# Side-chain changes in a nanobody designed against toxin RelG

The target was toxin RelG from Bacillota, or possibly one domain of it: MRYNVVFSKTALKQLKKMDNYTKLMLVNWIEKNLGNCEDPRIYGKALKGNLKNQWRYRVGDYRILCNIEDDKLIILVINVGHRREIYK

The starting binder was this nanobody (VHH), numbered sequentially along its chain: QVQLQESGGGLVQAGGSLRLSCAASGRTDDIDSNGWFRKAPGKEREFVAAIDSLGVLTYYADSVKGRFAFSRDNAKNTVYLQMNSLKPEDTAVYYCVAQRAGLITLQQPELFDYWGQGTQVTVSS

Here is the predicted structure of the unmutated complex.
């Protein structure tokens, strides 16, 4: 069972505003660790302790917020941003 | 409906280059991503490249990374595939595709709603 990553338009707009180095670093991390993965939860944490579908990943000072749709095998990237700016 | 029309295919010697174009018409505001697939005789359709609607992310099959470049011109509703350092194994019919969902890192043909008629690329040695 392999998951696919989908980027929301919000996440794409956030990536577009980043410098090229940061954008490539984050996208490469997502592709390496989440692209075609069998266990999307291994490298992250639940956004809230008992929620299994709302997942957060940490890459340096950046955060990647996802909704995991297990029935569709989709990891939906909702937000990508610096840790102090991601809460919106 | 969306119509996709490819152009730019043809015959080229190994090591050469071609630039494929795909013009979209109709209800193009429904398109969230574009891609290219190719089909060689006796093989299944193969993912080549994909680009999101904002041009922020591009994805390539491993077999074409570093040789092909995918870009878009939203003012013209057109996407381009620059194919460099072509090899005989690149010979195929190339299909422009579009989907209404966001970009997906693992690109399967079933995920694309719209398909062009295809353009032949033939690479001779």

All structures and effects on binding are computed estimates, not measurements.

## 1. Asp32→Asn + Gly55→Asp

Asp32→Asn + Gly55→Asp was predicted to be advantageous and became the running best. The starting binder had no reliable placement on the target. In the variant, Asn32 in CDR1 hydrogen-bonded to and packed against target Lys9, while Asp55 in CDR2 made no lasting contact. The amide offered a plausible anchor, although neither change was tested alone here.

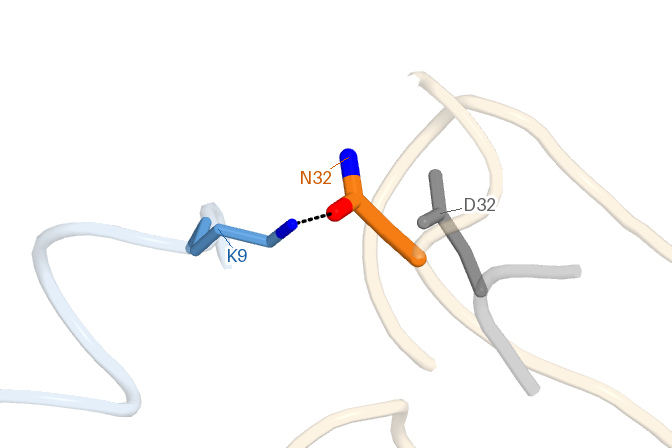
Asp32→Asn beside target Lys9, with the old side chain gray, the new one orange and target residues blue. Throughout, dashed lines are the polar contacts of just the one model drawn; some don't hold up in repeat predictions, and the text doesn't count them.

## 2. Val56→Phe + Tyr59→Asp

This CDR2 pair, Val56→Phe + Tyr59→Asp, was predicted to be severely damaging. Val56 had rested against target Leu12 and Lys16, and Tyr59 had packed against and hydrogen-bonded to target Glu31. The variant could not be placed reliably. Phenylalanine may have crowded the helical surface, and aspartate may have been repelled by Glu31.

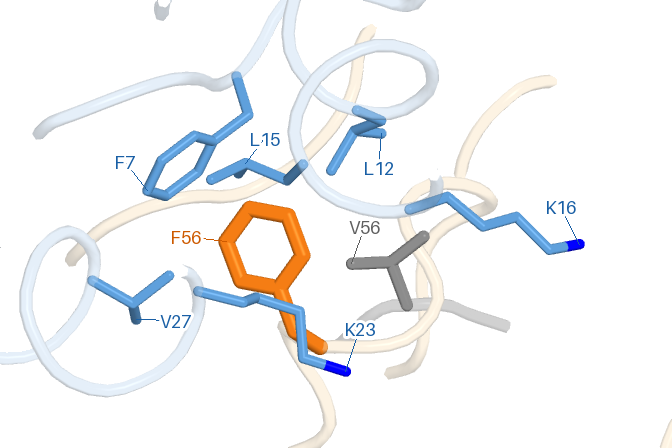
Val56→Phe on the earlier pose, near target Leu12, Leu15 and Lys16.

## 3. Ser53→Thr + Leu106→Val

Ser53→Thr + Leu106→Val was predicted to be tolerated, leaving the running best unchanged. Either residue at CDR2 position 53 only grazed target Lys9. In CDR3, the shorter Val106 kept leucine's packing against target Asn4 but lost a backbone hydrogen bond to it and the packing against target Asn36. Those two contacts appeared dispensable.

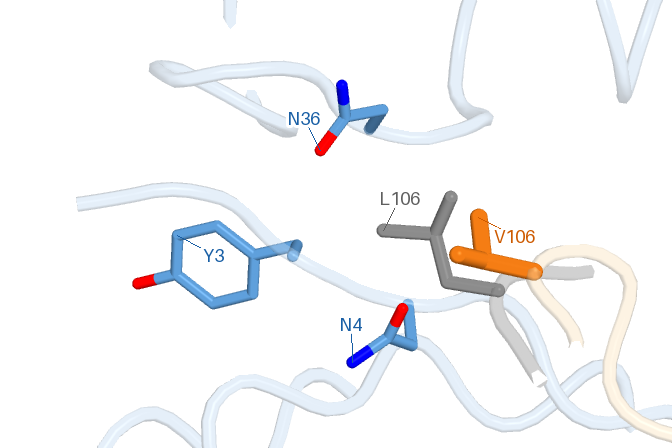
Leu106→Val with target Tyr3, Asn4 and Asn36.

## 4. Leu111→Tyr

On its own, Leu111→Tyr was predicted to be advantageous, and it was carried forward. Leucine at this CDR3 position had scarcely reached target Asn4, whereas tyrosine packed against both Asn4 and Ile74. Binder Thr105 also gained packing against target Phe7. The larger, flat ring probably covered strand surface that leucine had left open.

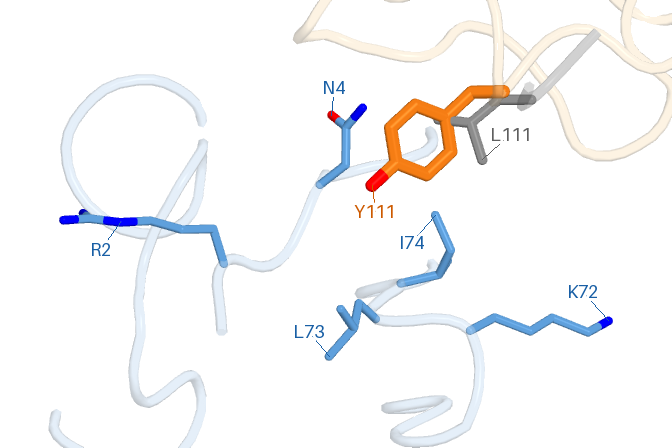
Leu111→Tyr near target Asn4 and Ile74.

## 5. Leu103→Arg + Glu110→Ser

Leu103→Arg + Glu110→Ser was predicted to be highly damaging. Leu103 had joined CDR3 to a target strand through a main-chain hydrogen bond with Phe7, while Glu110 had no persistent contact. No dependable pose remained. Arginine can form the same main-chain bond, so the cost may have come indirectly, through loop shape or added positive charge.

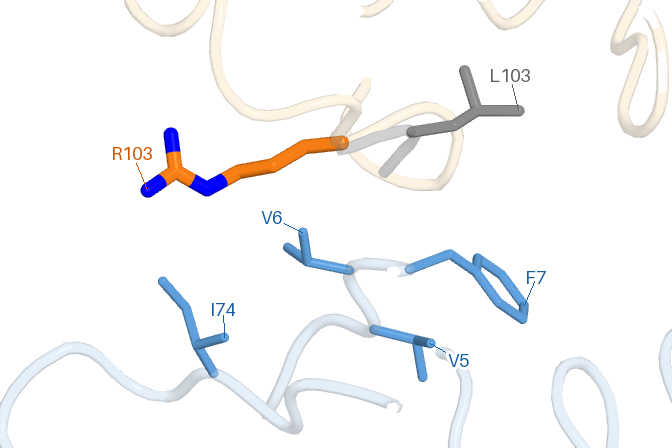
Leu103→Arg near target Val5, Val6, Phe7 and Ile74.

## 6. Gly102→Asp + Glu110→Ser

The combination Gly102→Asp + Glu110→Ser was predicted to be strongly damaging. Gly102 had only brushed target Val6 and Phe7, and Glu110 had no stable partner, yet the variant lacked a settled pose. These sparse contacts did not explain the loss, although replacing a flexible glycine can alter a loop's shape.

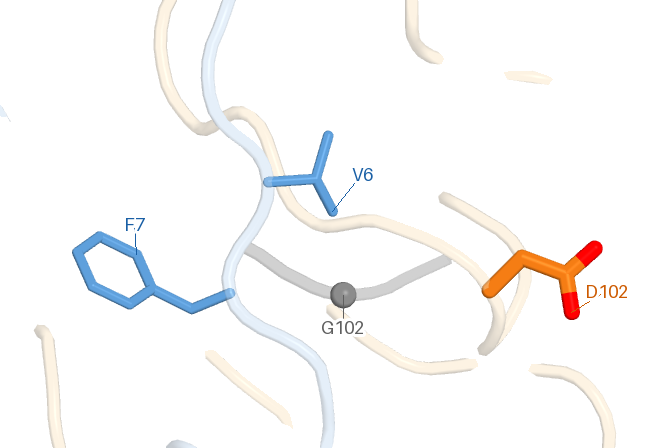
Gly102→Asp on the earlier pose, beside target Val6 and Phe7.

## 7. Asn32→Asp + Leu103→Glu

Asn32→Asp + Leu103→Glu was predicted to be very damaging. The two acids replaced the binder's hydrogen-bonding partners for target Lys9 and the Phe7 backbone, and the model no longer placed the binder with confidence. Glutamate may have fitted poorly beside the largely nonpolar strand, but its effect could not be separated from that of Asp32.

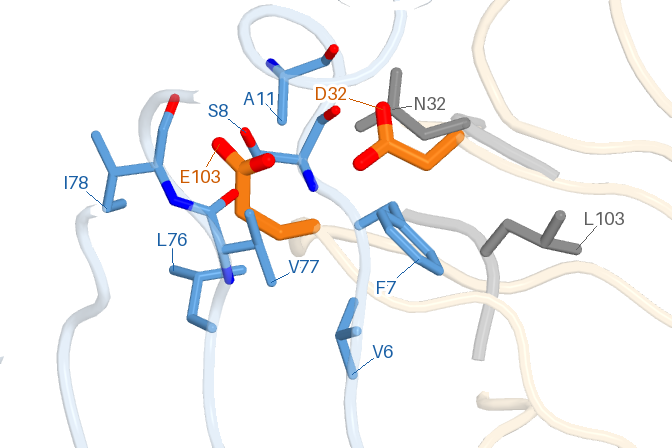
Leu103→Glu from the variant also carrying Asn32→Asp, on the earlier pose near target Val6, Phe7 and Leu76.

## 8. Asp30→Ser + Leu103→Arg + Gln107→Thr

Together, Asp30→Ser + Leu103→Arg + Gln107→Thr were predicted to be severely damaging. Neither Asp30 in CDR1 nor Gln107 in CDR3 had held a contact, whereas Leu103 had bonded to the main chain of target Phe7. The pose became uncertain. Arg103, shared with variant 5, was a suspect, but it had not yet been isolated.

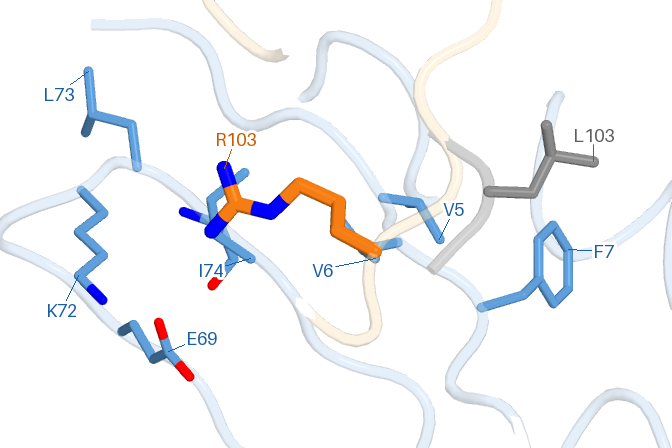
Leu103→Arg on the earlier pose, near target Val6, Phe7, Glu69 and Lys72.

## 9. Leu57→Trp + Leu103→Phe

Leu57→Trp + Leu103→Phe was predicted to be highly damaging. Leu57 in CDR2 had sat against a hydrophobic patch formed by target Phe7, Leu12 and Val27, while Leu103 had bonded to the Phe7 backbone. With both enlarged, no reliable pose emerged. The rings preserved the nonpolar character, so excess bulk was a plausible cause.

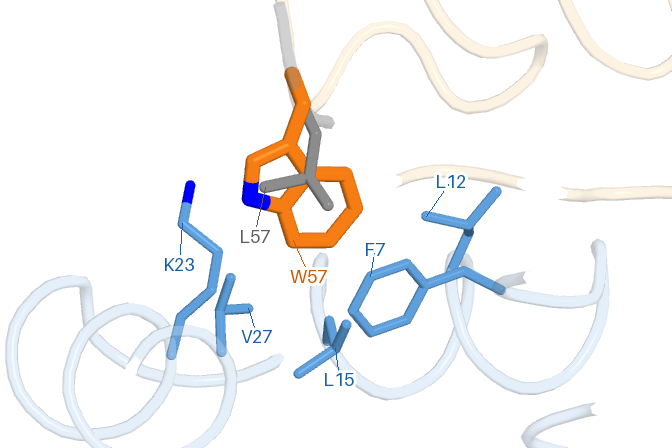
Leu57→Trp on the earlier pose, among target Phe7, Leu12 and Val27.

## 10. Tyr59→Asn + Thr105→Asp + Leu106→Tyr

The triple change Tyr59→Asn + Thr105→Asp + Leu106→Tyr was predicted to be strongly damaging. Tyr59 had engaged target Glu31. Thr105 had hydrogen-bonded to target Asn4 and the Val5 backbone and packed against Val5 and Phe7, while Leu106 had contacted target Asn4 and Asn36. The variant had no trustworthy placement. Asparagine may have been too short to reach Glu31, and aspartate ill-suited to nonpolar neighbors.

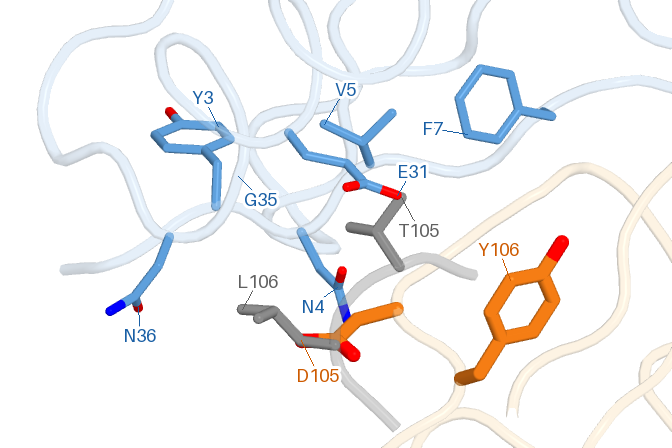
Thr105→Asp + Leu106→Tyr on the earlier pose, near target Asn4, Val5, Phe7 and Asn36.

## 11. Leu103→Arg

Made alone, Leu103→Arg was predicted to be damaging, though less so than variants 5 and 8. The well-defined pose, with its main-chain bond from Leu103 to target Phe7, was again lost. Arginine was therefore enough to unsettle the interface in this version of CDR3, perhaps because the loop could not position its long, charged side chain.

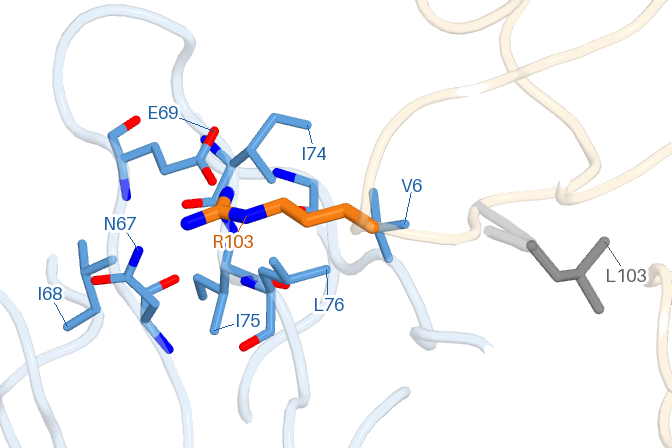
Leu103→Arg on the earlier pose, near target Val6, Glu69, Ile74 and Leu76.

## 12. Arg100→Thr + Gly102→Asp + Leu103→Arg

Arg100→Thr + Gly102→Asp + Leu103→Arg was predicted to be advantageous and became the running best. The pose shifted. Arg103 formed a salt bridge with target Glu69 and packed against target Val6 and Leu76, despite lying near the like charge of target Lys72. Asp102 grazed target Phe7, Ser8 and Lys9, and position 100 stayed without a steady contact.

The main-chain bond to target Phe7 passed from binder position 103 to Ile104, which traded packing on target Asn4 and Val6 for Lys9. Binder Val56 gained contact with target Lys23, and Thr105 lost its hydrogen bond to target Asn4. Because Arg103 alone had been unfavorable, its neighbors presumably enabled this arrangement, perhaps by reshaping the loop or offsetting its charge.

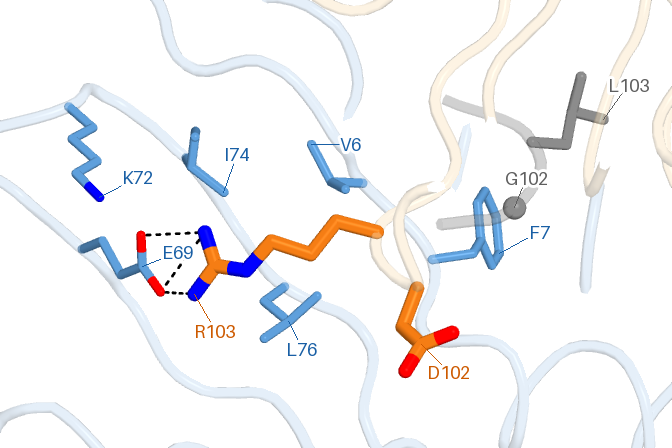
Gly102→Asp + Leu103→Arg near target Val6, Phe7, Glu69 and Leu76, with the old binder laid onto the variant's pose.

## 13. Asn32→Asp + Leu54→Tyr + Val56→Asp

Asn32→Asp + Leu54→Tyr + Val56→Asp was predicted to be very damaging. Asn32 had engaged target Lys9, and Leu54 had packed against target Leu12 and Lys13, with a backbone hydrogen bond to Lys16. Val56 had nestled among target Leu12, Leu15, Lys16 and Lys23. No convincing pose survived. Despite the nearby lysines, burying aspartate against two leucines was probably costly.

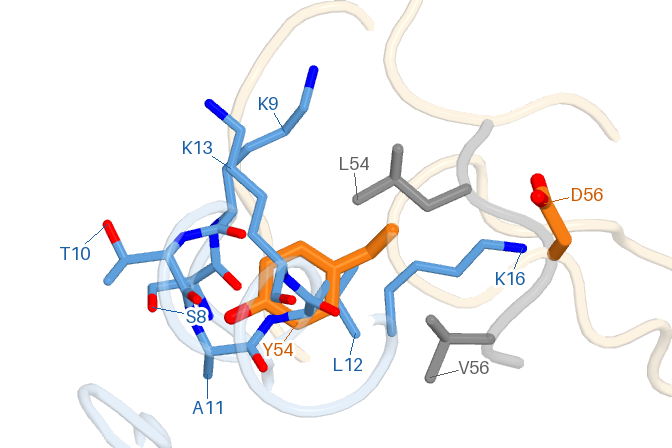
Leu54→Tyr from the variant also carrying Val56→Asp, on the earlier pose near target Lys9, Leu12, Lys13 and Lys16.

## 14. Asn32→Asp

In isolation, Asn32→Asp was predicted to be damaging. Aspartate still packed against target Lys9 and replaced the hydrogen bond with a salt bridge. Binder Asp102 also formed a salt bridge with Lys9, and Gln108 gained a hydrogen bond and packing with target Asn4, but Ile104 lost its packing on Lys9. The contacts did not clearly explain the outcome. Two acids competing for one lysine may have been less favorable than a neutral amide plus nonpolar packing.

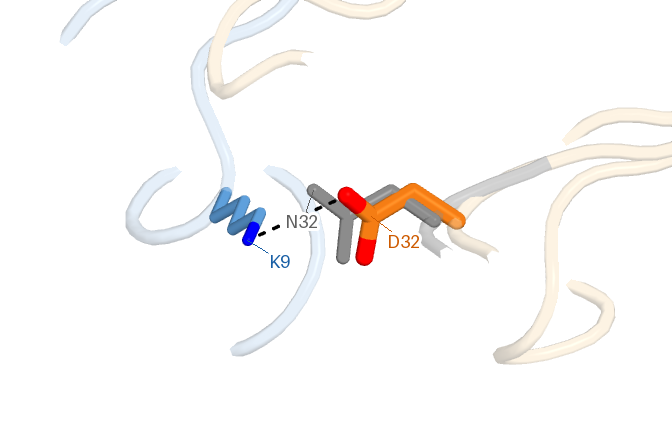
Asn32→Asp beside target Lys9.

## 15. Ser33→Ala + Gln108→Leu

The pair Ser33→Ala + Gln108→Leu was predicted to be advantageous, and both changes were kept. Position 33 in CDR1 had no lasting contact before or after. In CDR3, Leu108 packed against target Asn4, which glutamine had only skimmed. That closer fit may have helped, but an indirect contribution from Ala33 could not be excluded.

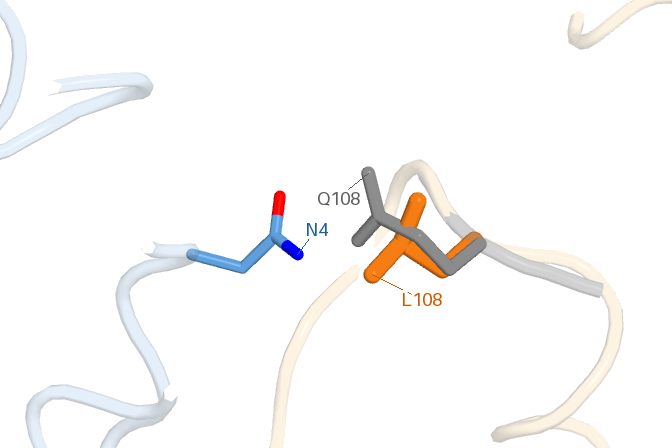
Gln108→Leu beside target Asn4.

## 16. Asp52→Tyr + Asp55→Glu + Ile104→Thr

Asp52→Tyr + Asp55→Glu + Ile104→Thr was predicted to be severely damaging. Asp52 had packed against target Leu12, and Asp55 had lightly touched target Lys16 and Lys23. Ile104 had combined its main-chain bond to target Phe7 with packing on Lys9 and Leu12. The variant's placement was unresolved. Tyrosine may have crowded Leu12, while the smaller, polar threonine would have covered it less well.

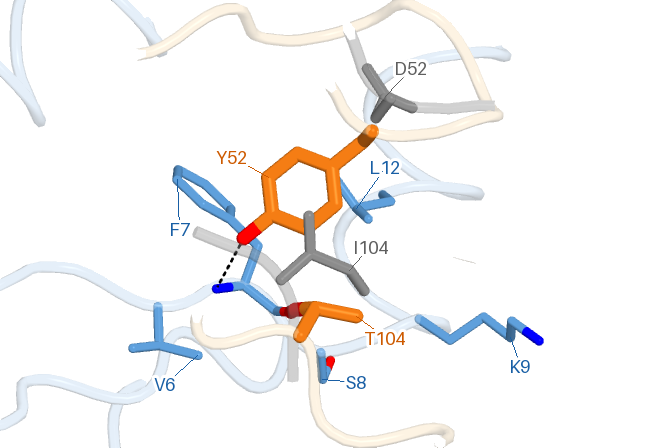
Ile104→Thr from the variant also carrying Asp52→Tyr, near target Phe7, Lys9 and Leu12.

## 17. Thr105→Gln + Phe112→Tyr

Thr105→Gln + Phe112→Tyr was predicted to be advantageous and became the running best. Gln105 kept the packing against target Val6 but lost threonine's hydrogen bond to the Val5 backbone, and binder Arg103 stopped packing on Val6. CDR3 position 112 had no regular contact with either ring. The contacts did not account for the gain.

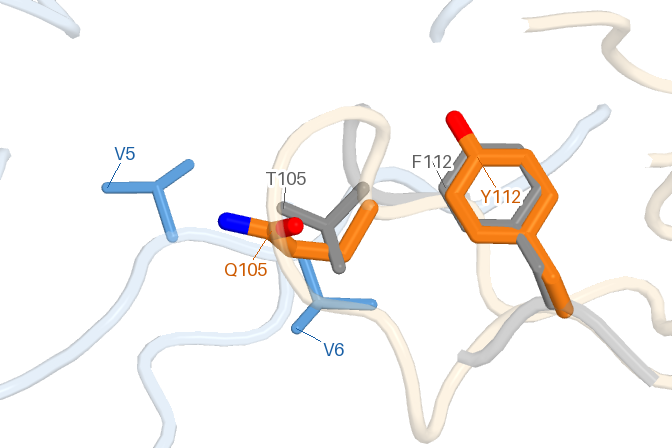
Thr105→Gln, made with Phe112→Tyr, near target Val5 and Val6.

## 18. Asp102→Gln

The single change Asp102→Gln was predicted to be tolerated and did not displace the running best. Aspartate had only grazed target Phe7, Ser8 and Lys9. Glutamine made a main-chain hydrogen bond with Lys9, and binder Arg103 regained packing on target Val6. These additions brought no clear benefit, and a negative charge at position 102 appeared unnecessary at this stage.

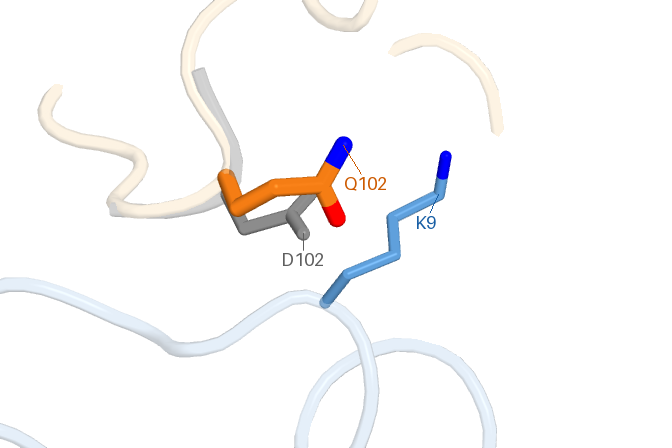
Asp102→Gln beside target Lys9.

## 19. Leu54→Tyr + Asp102→Leu + Tyr111→Leu

Leu54→Tyr + Asp102→Leu + Tyr111→Leu was predicted to be highly damaging. Tyr54 packed against target Lys9, Leu12, Lys13 and Lys16 but lost the backbone hydrogen bond to Lys16. Leu102 gained packing and a main-chain bond with Lys9, while Leu111 lost tyrosine's contact with target Val6. Variant 4 suggested that removing Tyr111 contributed, although either other change could also have been costly.

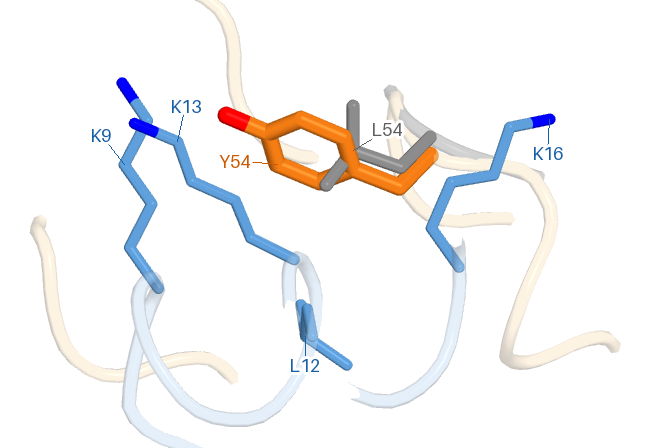
Leu54→Tyr near target Lys9, Leu12, Lys13 and Lys16.

## The final design

Variant 17 was the best overall, with a confidently modelled interface and far better predicted binding than the start. It carried Asp32→Asn + Ser33→Ala + Gly55→Asp + Arg100→Thr + Gly102→Asp + Leu103→Arg + Thr105→Gln + Gln108→Leu + Leu111→Tyr + Phe112→Tyr.

Its sequence was: QVQLQESGGGLVQAGGSLRLSCAASGRTDDINANGWFRKAPGKEREFVAAIDSLDVLTYYADSVKGRFAFSRDNAKNTVYLQMNSLKPEDTAVYYCVAQTADRIQLQLPEYYDYWGQGTQVTVSS

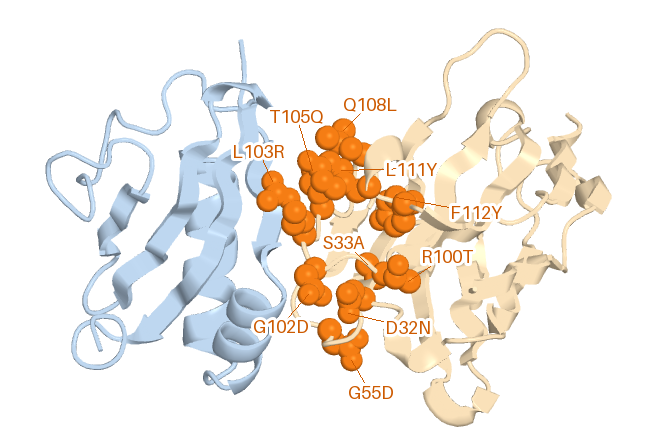
The final complex, with the target pale blue, the binder pale orange and side chains that differ from the start shown as orange spheres.

## What the predictions favored against RelG

On the target's helical surface, the predictions favored compact aliphatic side chains at binder positions 54, 56 and 57, covering target Leu12, Leu15, Val27 and neighboring Phe7. Binder Asp52 also packed against target Leu12. Polar contacts flanked this patch, with neutral Asn32 on target Lys9 and the long, hydrogen-bonding Tyr59 on target Glu31.

Along the target's strand, they favored a CDR3 in which nonpolar Ile104 bonded to the backbone of target Phe7 and packed against Lys9 and Leu12. Binder Gln105 and the aromatic Tyr111 covered target Val6. Binder Arg103 paired with target Glu69, but was favored only when introduced with changes at positions 100 and 102.

The predictions argued against aspartate at binder position 32, despite its salt bridge, and against installing Arg103 alone. Large rings at positions 52, 54, 56 or 57, an acid at 56, shorter side chains at 59 and threonine at 104 also appeared best avoided, although each was tested only in combination. Around the target's lysines, close packing seemed to matter more than added opposite charge.